# Fitting a helical minibinder against a DUF211 domain

How does a helix hold on to a surface built largely from strands and loops? Such a site mixes greasy side chains, exposed backbone groups and acidic residues. A binder has to cover the nonpolar parts without leaving polar groups cut off from both water and a partner.

The target is a DUF211 domain-containing protein from Nitrososphaerota, possibly just one domain of it. The binder is a 90-residue miniprotein that faces it with helices 1 and 3. All structures and outcomes here are computed, and none comes from an experiment.

Target sequence: MSEDPSSLSRVVLDILKPHIPSLVEFCREISKVKGVKKVNGIVVEVDAETDSIKLTVEGRNIDFDELQSVVKRLGAAIHSVDEVLVEG

Starting binder: SRRALEELRKRVAKQFGKGIYEFLKENLRDPEERERADRLYEEAERLIDLIEEAFDAGDEEAYREYRRRLKRVKIELFKMRVRARRRLAQ

Structure prediction before any mutation:
């Protein structure tokens, strides 16, 4: 079991996103974040103004602050953090 | 640890509310909409405090209830921002 808190390897986020950008475009931009190797986006719910997305981000030493900044820049917001995995 | 994850969750929730609220106060003109943003932000901040209290007390039922209510408030704030951004683009 890894106990090195500096090595973020997976995070699962509940994202609120406007309909634009598309899910593919959104995930592509997230994939550019330092440390990110894989991005999986699942649409959970769509209403008139928003998409609710379950976003799984995997990699090594993921830069969470940069991830947060990219989400914000794309007009979306992190509603909650559902899972964090840290490896040593 | 569970506490470290909860502290991250609190930080994310506070940043969510504050960021949207600041945008709305800078960009909304209608007094009724501005007042609604005030009320939603105040409720979000109150719920964040209640969530922390429930977490510290080990009260899992209250914790889940307050998180659910916070989610609803945050969705409403986010929708207000989506609508405001749409109006500014027109």

Each variant is built on the best design so far, called the working design, and compared with it.

## 1. F78->M and R81->P

These two changes in binder helix 3 are strongly disfavored by the calculation. Originally, F78 rests against the target's L16, K17, P18, T50, A76 and A77, while R81 hydrogen-bonds to the backbone of target G75. The variant cannot be placed reliably. Losing the ring could matter, as could putting proline in a helix.

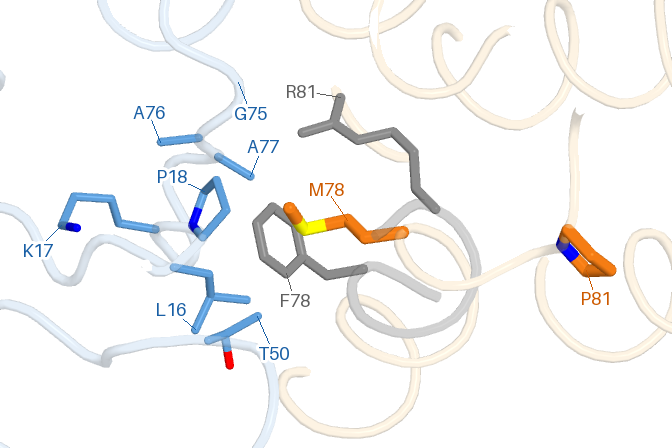
F78->M and R81->P near target L16, T50, G75 and A77, with old side chains gray, new ones orange and target residues blue. These views use one predicted model apiece and draw its polar contacts as dashes; a bond that most other predictions lack is treated as absent in the text.

## 2. Q15->H and R83->Y

Predicted affinity is lower with this pair. In helix 1, binder Q15 hydrogen-bonds to target Q68, which histidine only grazes. In helix 3, tyrosine gives up R83's salt bridge to target E49 and finds no lasting partner. Either loss might contribute.

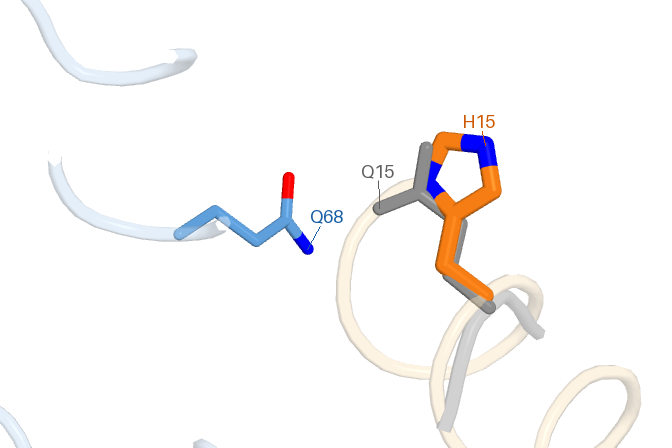
Q15->H beside target Q68.

## 3. Q15->E, F16->Q, E32->R and K74->Y

Predicted affinity is essentially unchanged, so the working design stays. Binder Q16 trades phenylalanine's broad nonpolar contact for packing and a backbone hydrogen bond at target I78. Y74 lies against target L16 and H79 but loses lysine's bond to the H79 backbone. E15 drops the bond to target Q68, and position 32, in helix 2, remains out of contact. Gains and losses may cancel.

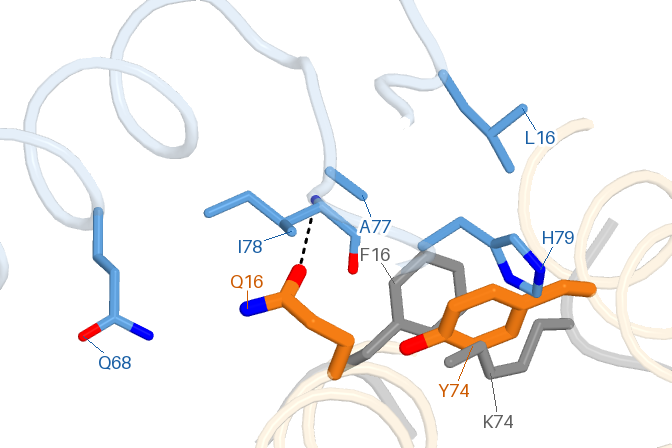
F16->Q and K74->Y among target L16, A77, I78 and H79.

## 4. L8->G, K71->E, K74->L and R83->L

This variant is expected to be a much weaker binder, and it has no dependable modelled position on the target. Glycine removes the leucine that covers target F64 and V81. Glutamate replaces the lysine paired with target D14, inviting repulsion. The side chains bonding to target H79 and E49 also go, so no single change can be blamed.

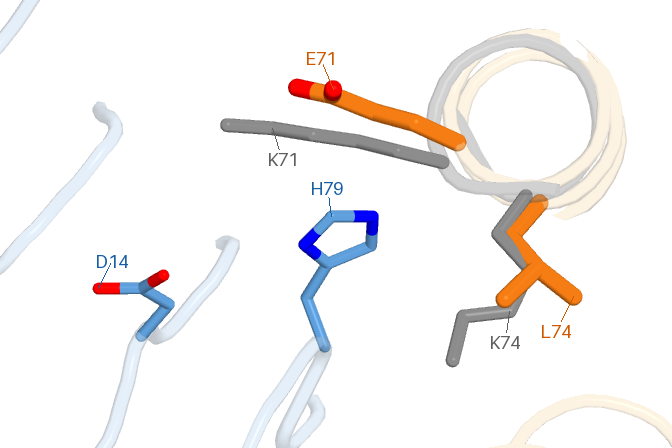
K71->E and K74->L near target D14 and H79.

## 5. F16->Q, K74->L, I75->K and F78->V

The calculation favors this set, and it becomes the working design. Binder K75 still packs on target L16, as isoleucine did, and adds salt bridges to E45 and D47, while binder K79 lets go of D47. Lysine suits a greasy patch bordered by acids, since its hydrocarbon stem ends in a positive charge.

Binder Q16 again bonds to the backbone of target I78, and L74 leans on target H79 without lysine's hydrogen bond. The small V78 only skims the surface that phenylalanine covered. The gain belongs to the set and may conceal a cost.

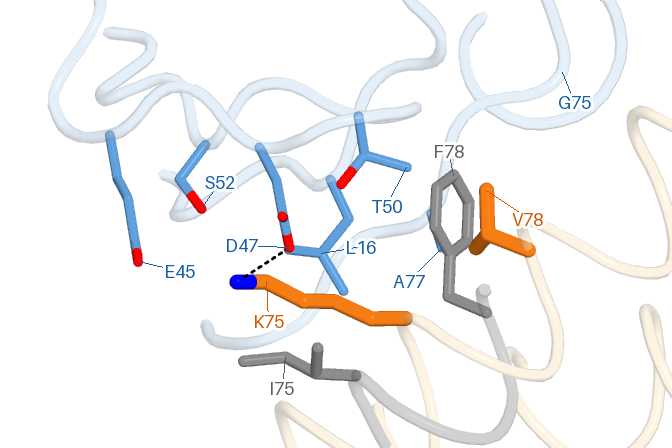
F78->V and I75->K near target L16, E45, D47 and T50.

## 6. Q15->N, Q16->M, R67->L and K79->L

Together, these changes are expected to reduce affinity. Binder N15 keeps the hydrogen bond to target Q68, and L79 keeps the contact with target E49. M16 packs against target Q68, A77 and I78 but cannot reproduce glutamine's backbone bond, and L67 loses arginine's bond to target S80. Those missing polar links are a plausible explanation.

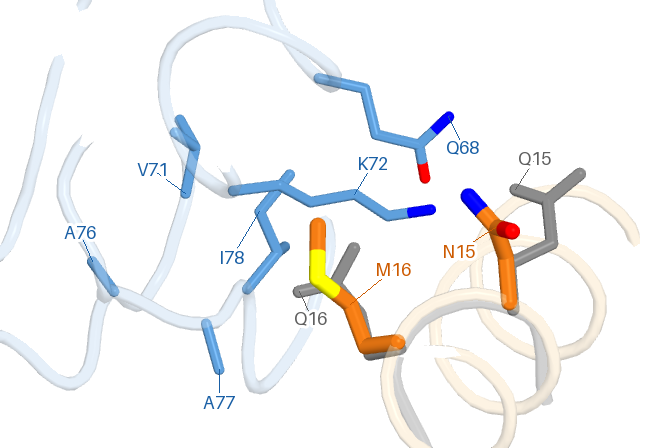
Q16->M and Q15->N near target Q68, A77 and I78.

## 7. L70->F

Predicted affinity is higher, and the change is carried forward. Leucine at this helix 3 position hardly reaches target H79, whereas phenylalanine packs against it. Binder L74 also gains contact with target L16 and A77. The larger ring probably fills space beside the histidine and helps seat the helix.

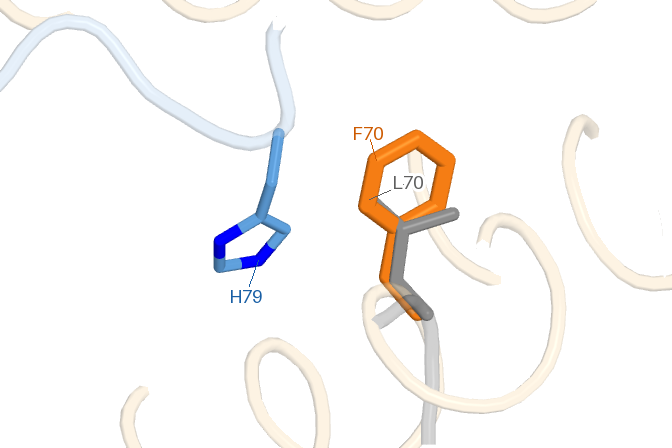
L70->F beside target H79.

## 8. G17->A

The calculation shows no clear preference, and glycine stays. Alanine generally suits a helix better, but neither residue makes lasting contact with the target from this spot in binder helix 1.

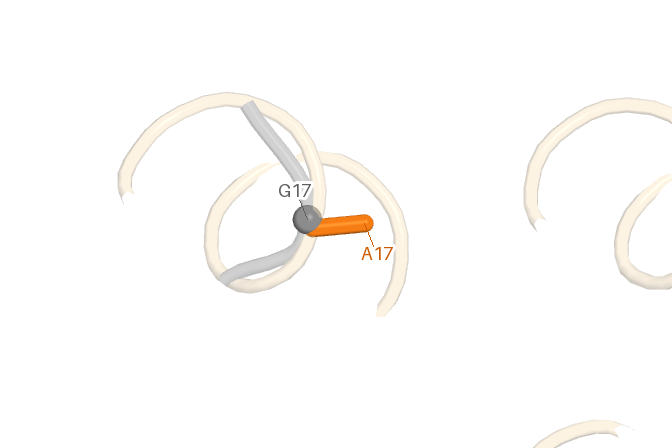
G17->A, with no target residue close enough to draw.

## 9. A13->S and V78->F

This pair is expected to give a stronger binder, and the working design takes both changes. Restored at binder position 78, phenylalanine spreads over target L16, K17, T50, A76 and A77, a patch that valine only brushes. Binder K71 gains a backbone hydrogen bond with target H79. Position 13, in helix 1, stays clear of the target, so the ring is the likelier cause, although it is not tested alone.

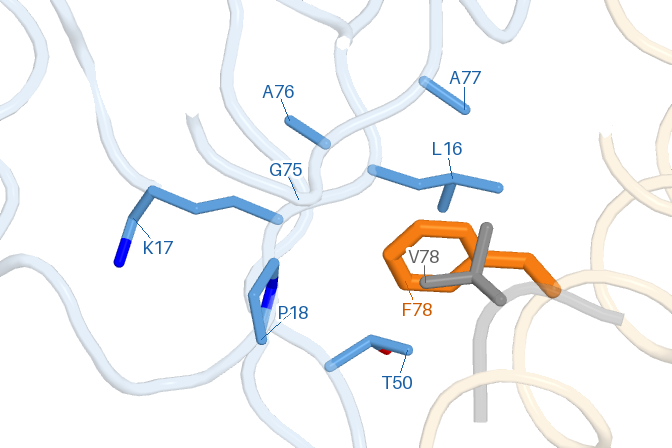
V78->F among target L16, K17, T50, A76 and A77.

## 10. L5->T and R72->A

Predicted affinity holds about level, and neither change is kept. Binder T5 loses most of leucine's contact with target V84, while position 72 only grazes target H79 with either residue. A new salt bridge from binder R11 to target D65 may offset a small loss.

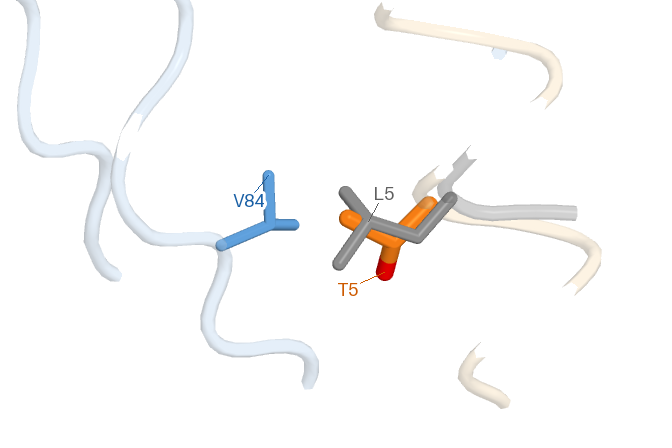
L5->T beside target V84.

## 11. I20->M, R67->K, F78->E and R83->M

Predicted affinity falls sharply. Binder E78 packs only on target T50, abandoning most of the ring's footprint and bringing a negative charge to a largely nonpolar patch. M83 touches target E49 without a salt bridge, K67 loses contact, and M20 gains packing on target A77. Binder K71 also releases target S80. The glutamate is the leading suspect, though the changes are not separated.

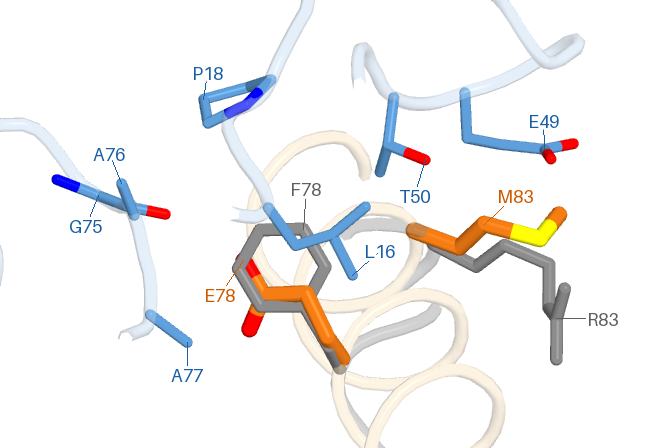
F78->E and R83->M near target L16, E49, T50 and A77.

## 12. R67->K and L74->G

The calculation strongly disfavors this pair. Binder position 67 has only glancing contacts before and after. Glycine at 74, however, removes the leucine resting on target H79, and binder K71 loses its hold on target S80. A gap in the interface and a more flexible helix could explain the drop, though lysine's share is unknown.

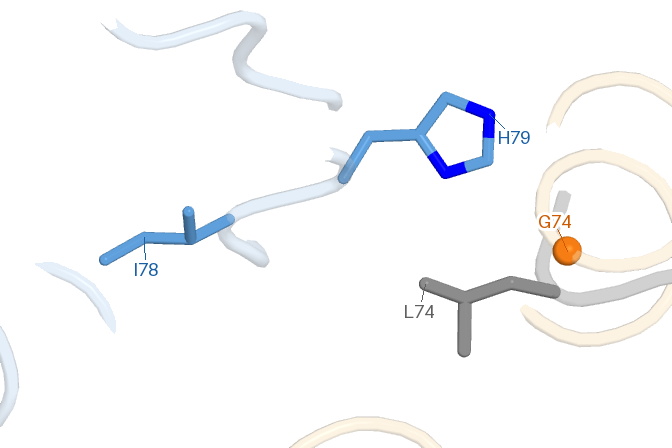
L74->G near target I78 and H79.

## 13. K71->E and F78->R

A much weaker binder is expected here. Binder K71 forms a salt bridge with target D14 and hydrogen bonds with H79 and S80, whereas E71 scarcely meets H79. R78 leaves most of phenylalanine's patch, packing on target L16 and H79 and hydrogen-bonding to the latter. The whole binder sits differently, suggesting that one or both original residues set its position.

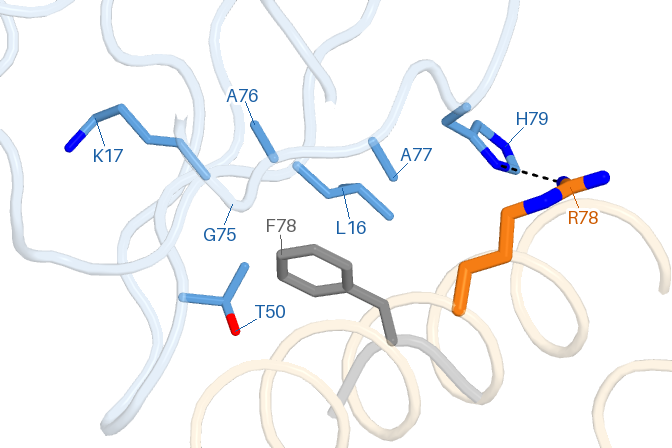
F78->R near target L16, T50, A77 and H79.

## 14. V82->R

This single change is expected to reduce affinity greatly. Valine in binder helix 3 packs on target E49. Arginine keeps that contact, adds a salt bridge to it and reaches target P18, so the local contacts do not explain the result. Farther away, binder K71 loses its hydrogen bonds to target H79 and S80, and binder L8 slides from target F64 to V81. The bulkier residue may nudge the binder out of its seat.

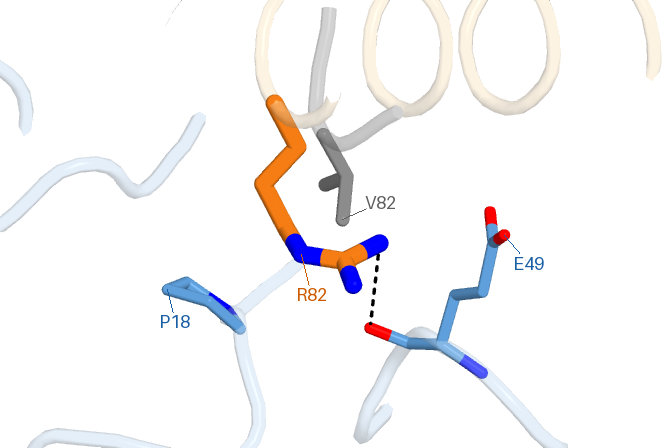
V82->R near target P18 and E49.

## 15. R83->N

The calculation is roughly indifferent, and arginine stays. Asparagine at this helix 3 position is shorter and uncharged, so the salt bridge to target E49 disappears. That bridge seems dispensable, perhaps because a new one forms between binder R67 and target D82.

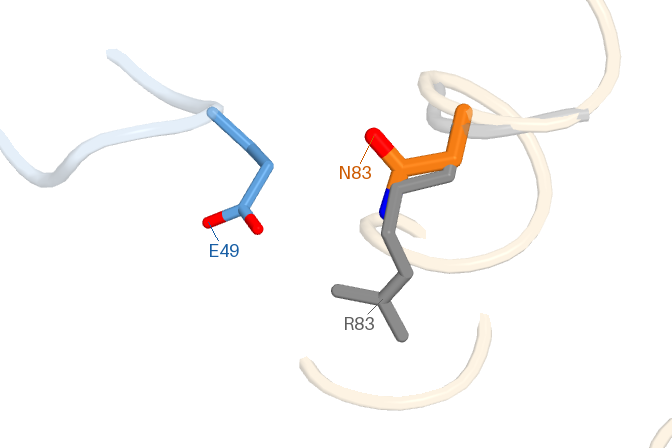
R83->N beside target E49.

## 16. L5->Q

Predicted affinity barely moves, and leucine is retained. Like threonine earlier, glutamine at binder position 5 only brushes target V84. This contact near the start of helix 1 appears to contribute little.

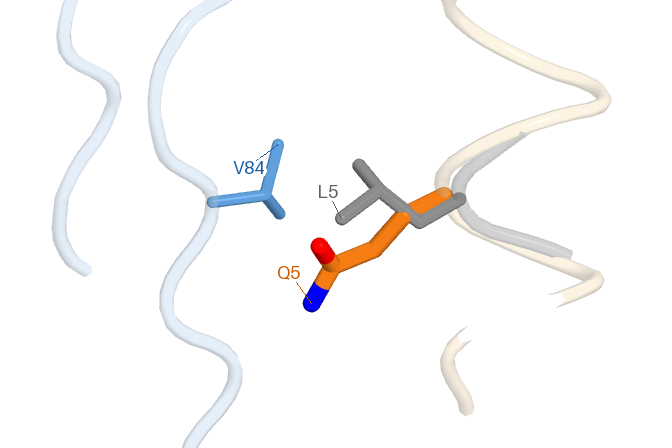
L5->Q beside target V84.

## The final design

The best design overall is variant 9, which carries A13->S, F16->Q, L70->F, K74->L and I75->K, with the original F78 restored. Its predicted affinity is far higher than that of the starting binder, and its interface is modelled with confidence.

Final binder: SRRALEELRKRVSKQQGKGIYEFLKENLRDPEERERADRLYEEAERLIDLIEEAFDAGDEEAYREYRRRFKRVLKELFKMRVRARRRLAQ

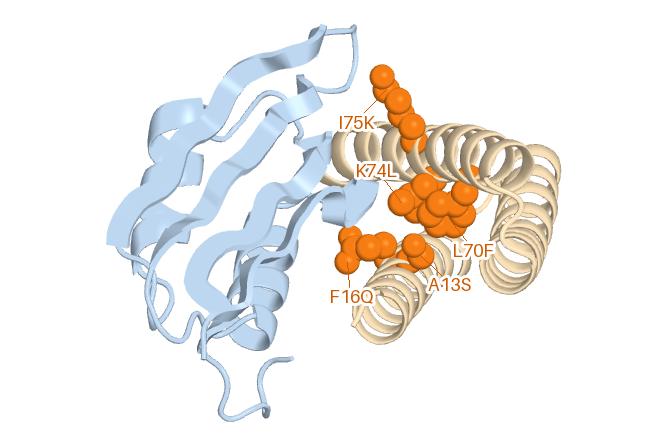
The final complex, with the target pale blue, the binder pale orange and side chains that differ from the start as orange spheres.

## What this target wants

Along binder helix 3, the predictions favor phenylalanine at 78 to cover the target patch around L16, T50 and A77. They favor lysines at binder positions 71 and 75, the first reaching target D14, H79 and S80 and the second reaching E45 and D47. Near target H79, they favor leucine at binder position 74 and phenylalanine at 70, although that ring's direct contact fades in the final model.

In helix 1, the favored design places nonpolar L8 and V12 against target F64, while R9, Q15 and Q16 hydrogen-bond to the target's V81 and D82 backbone, Q68, and I78 backbone, respectively. Binder positions 5, 17 and 83 tolerate the single changes tried.

The predictions argue against arginine in place of the compact binder V82, despite its extra salt bridge. They also disfavor variants with a charged residue at 78, glutamate at 71, glycine at 8 or 74, or proline at 81, though each of these appears only alongside other changes.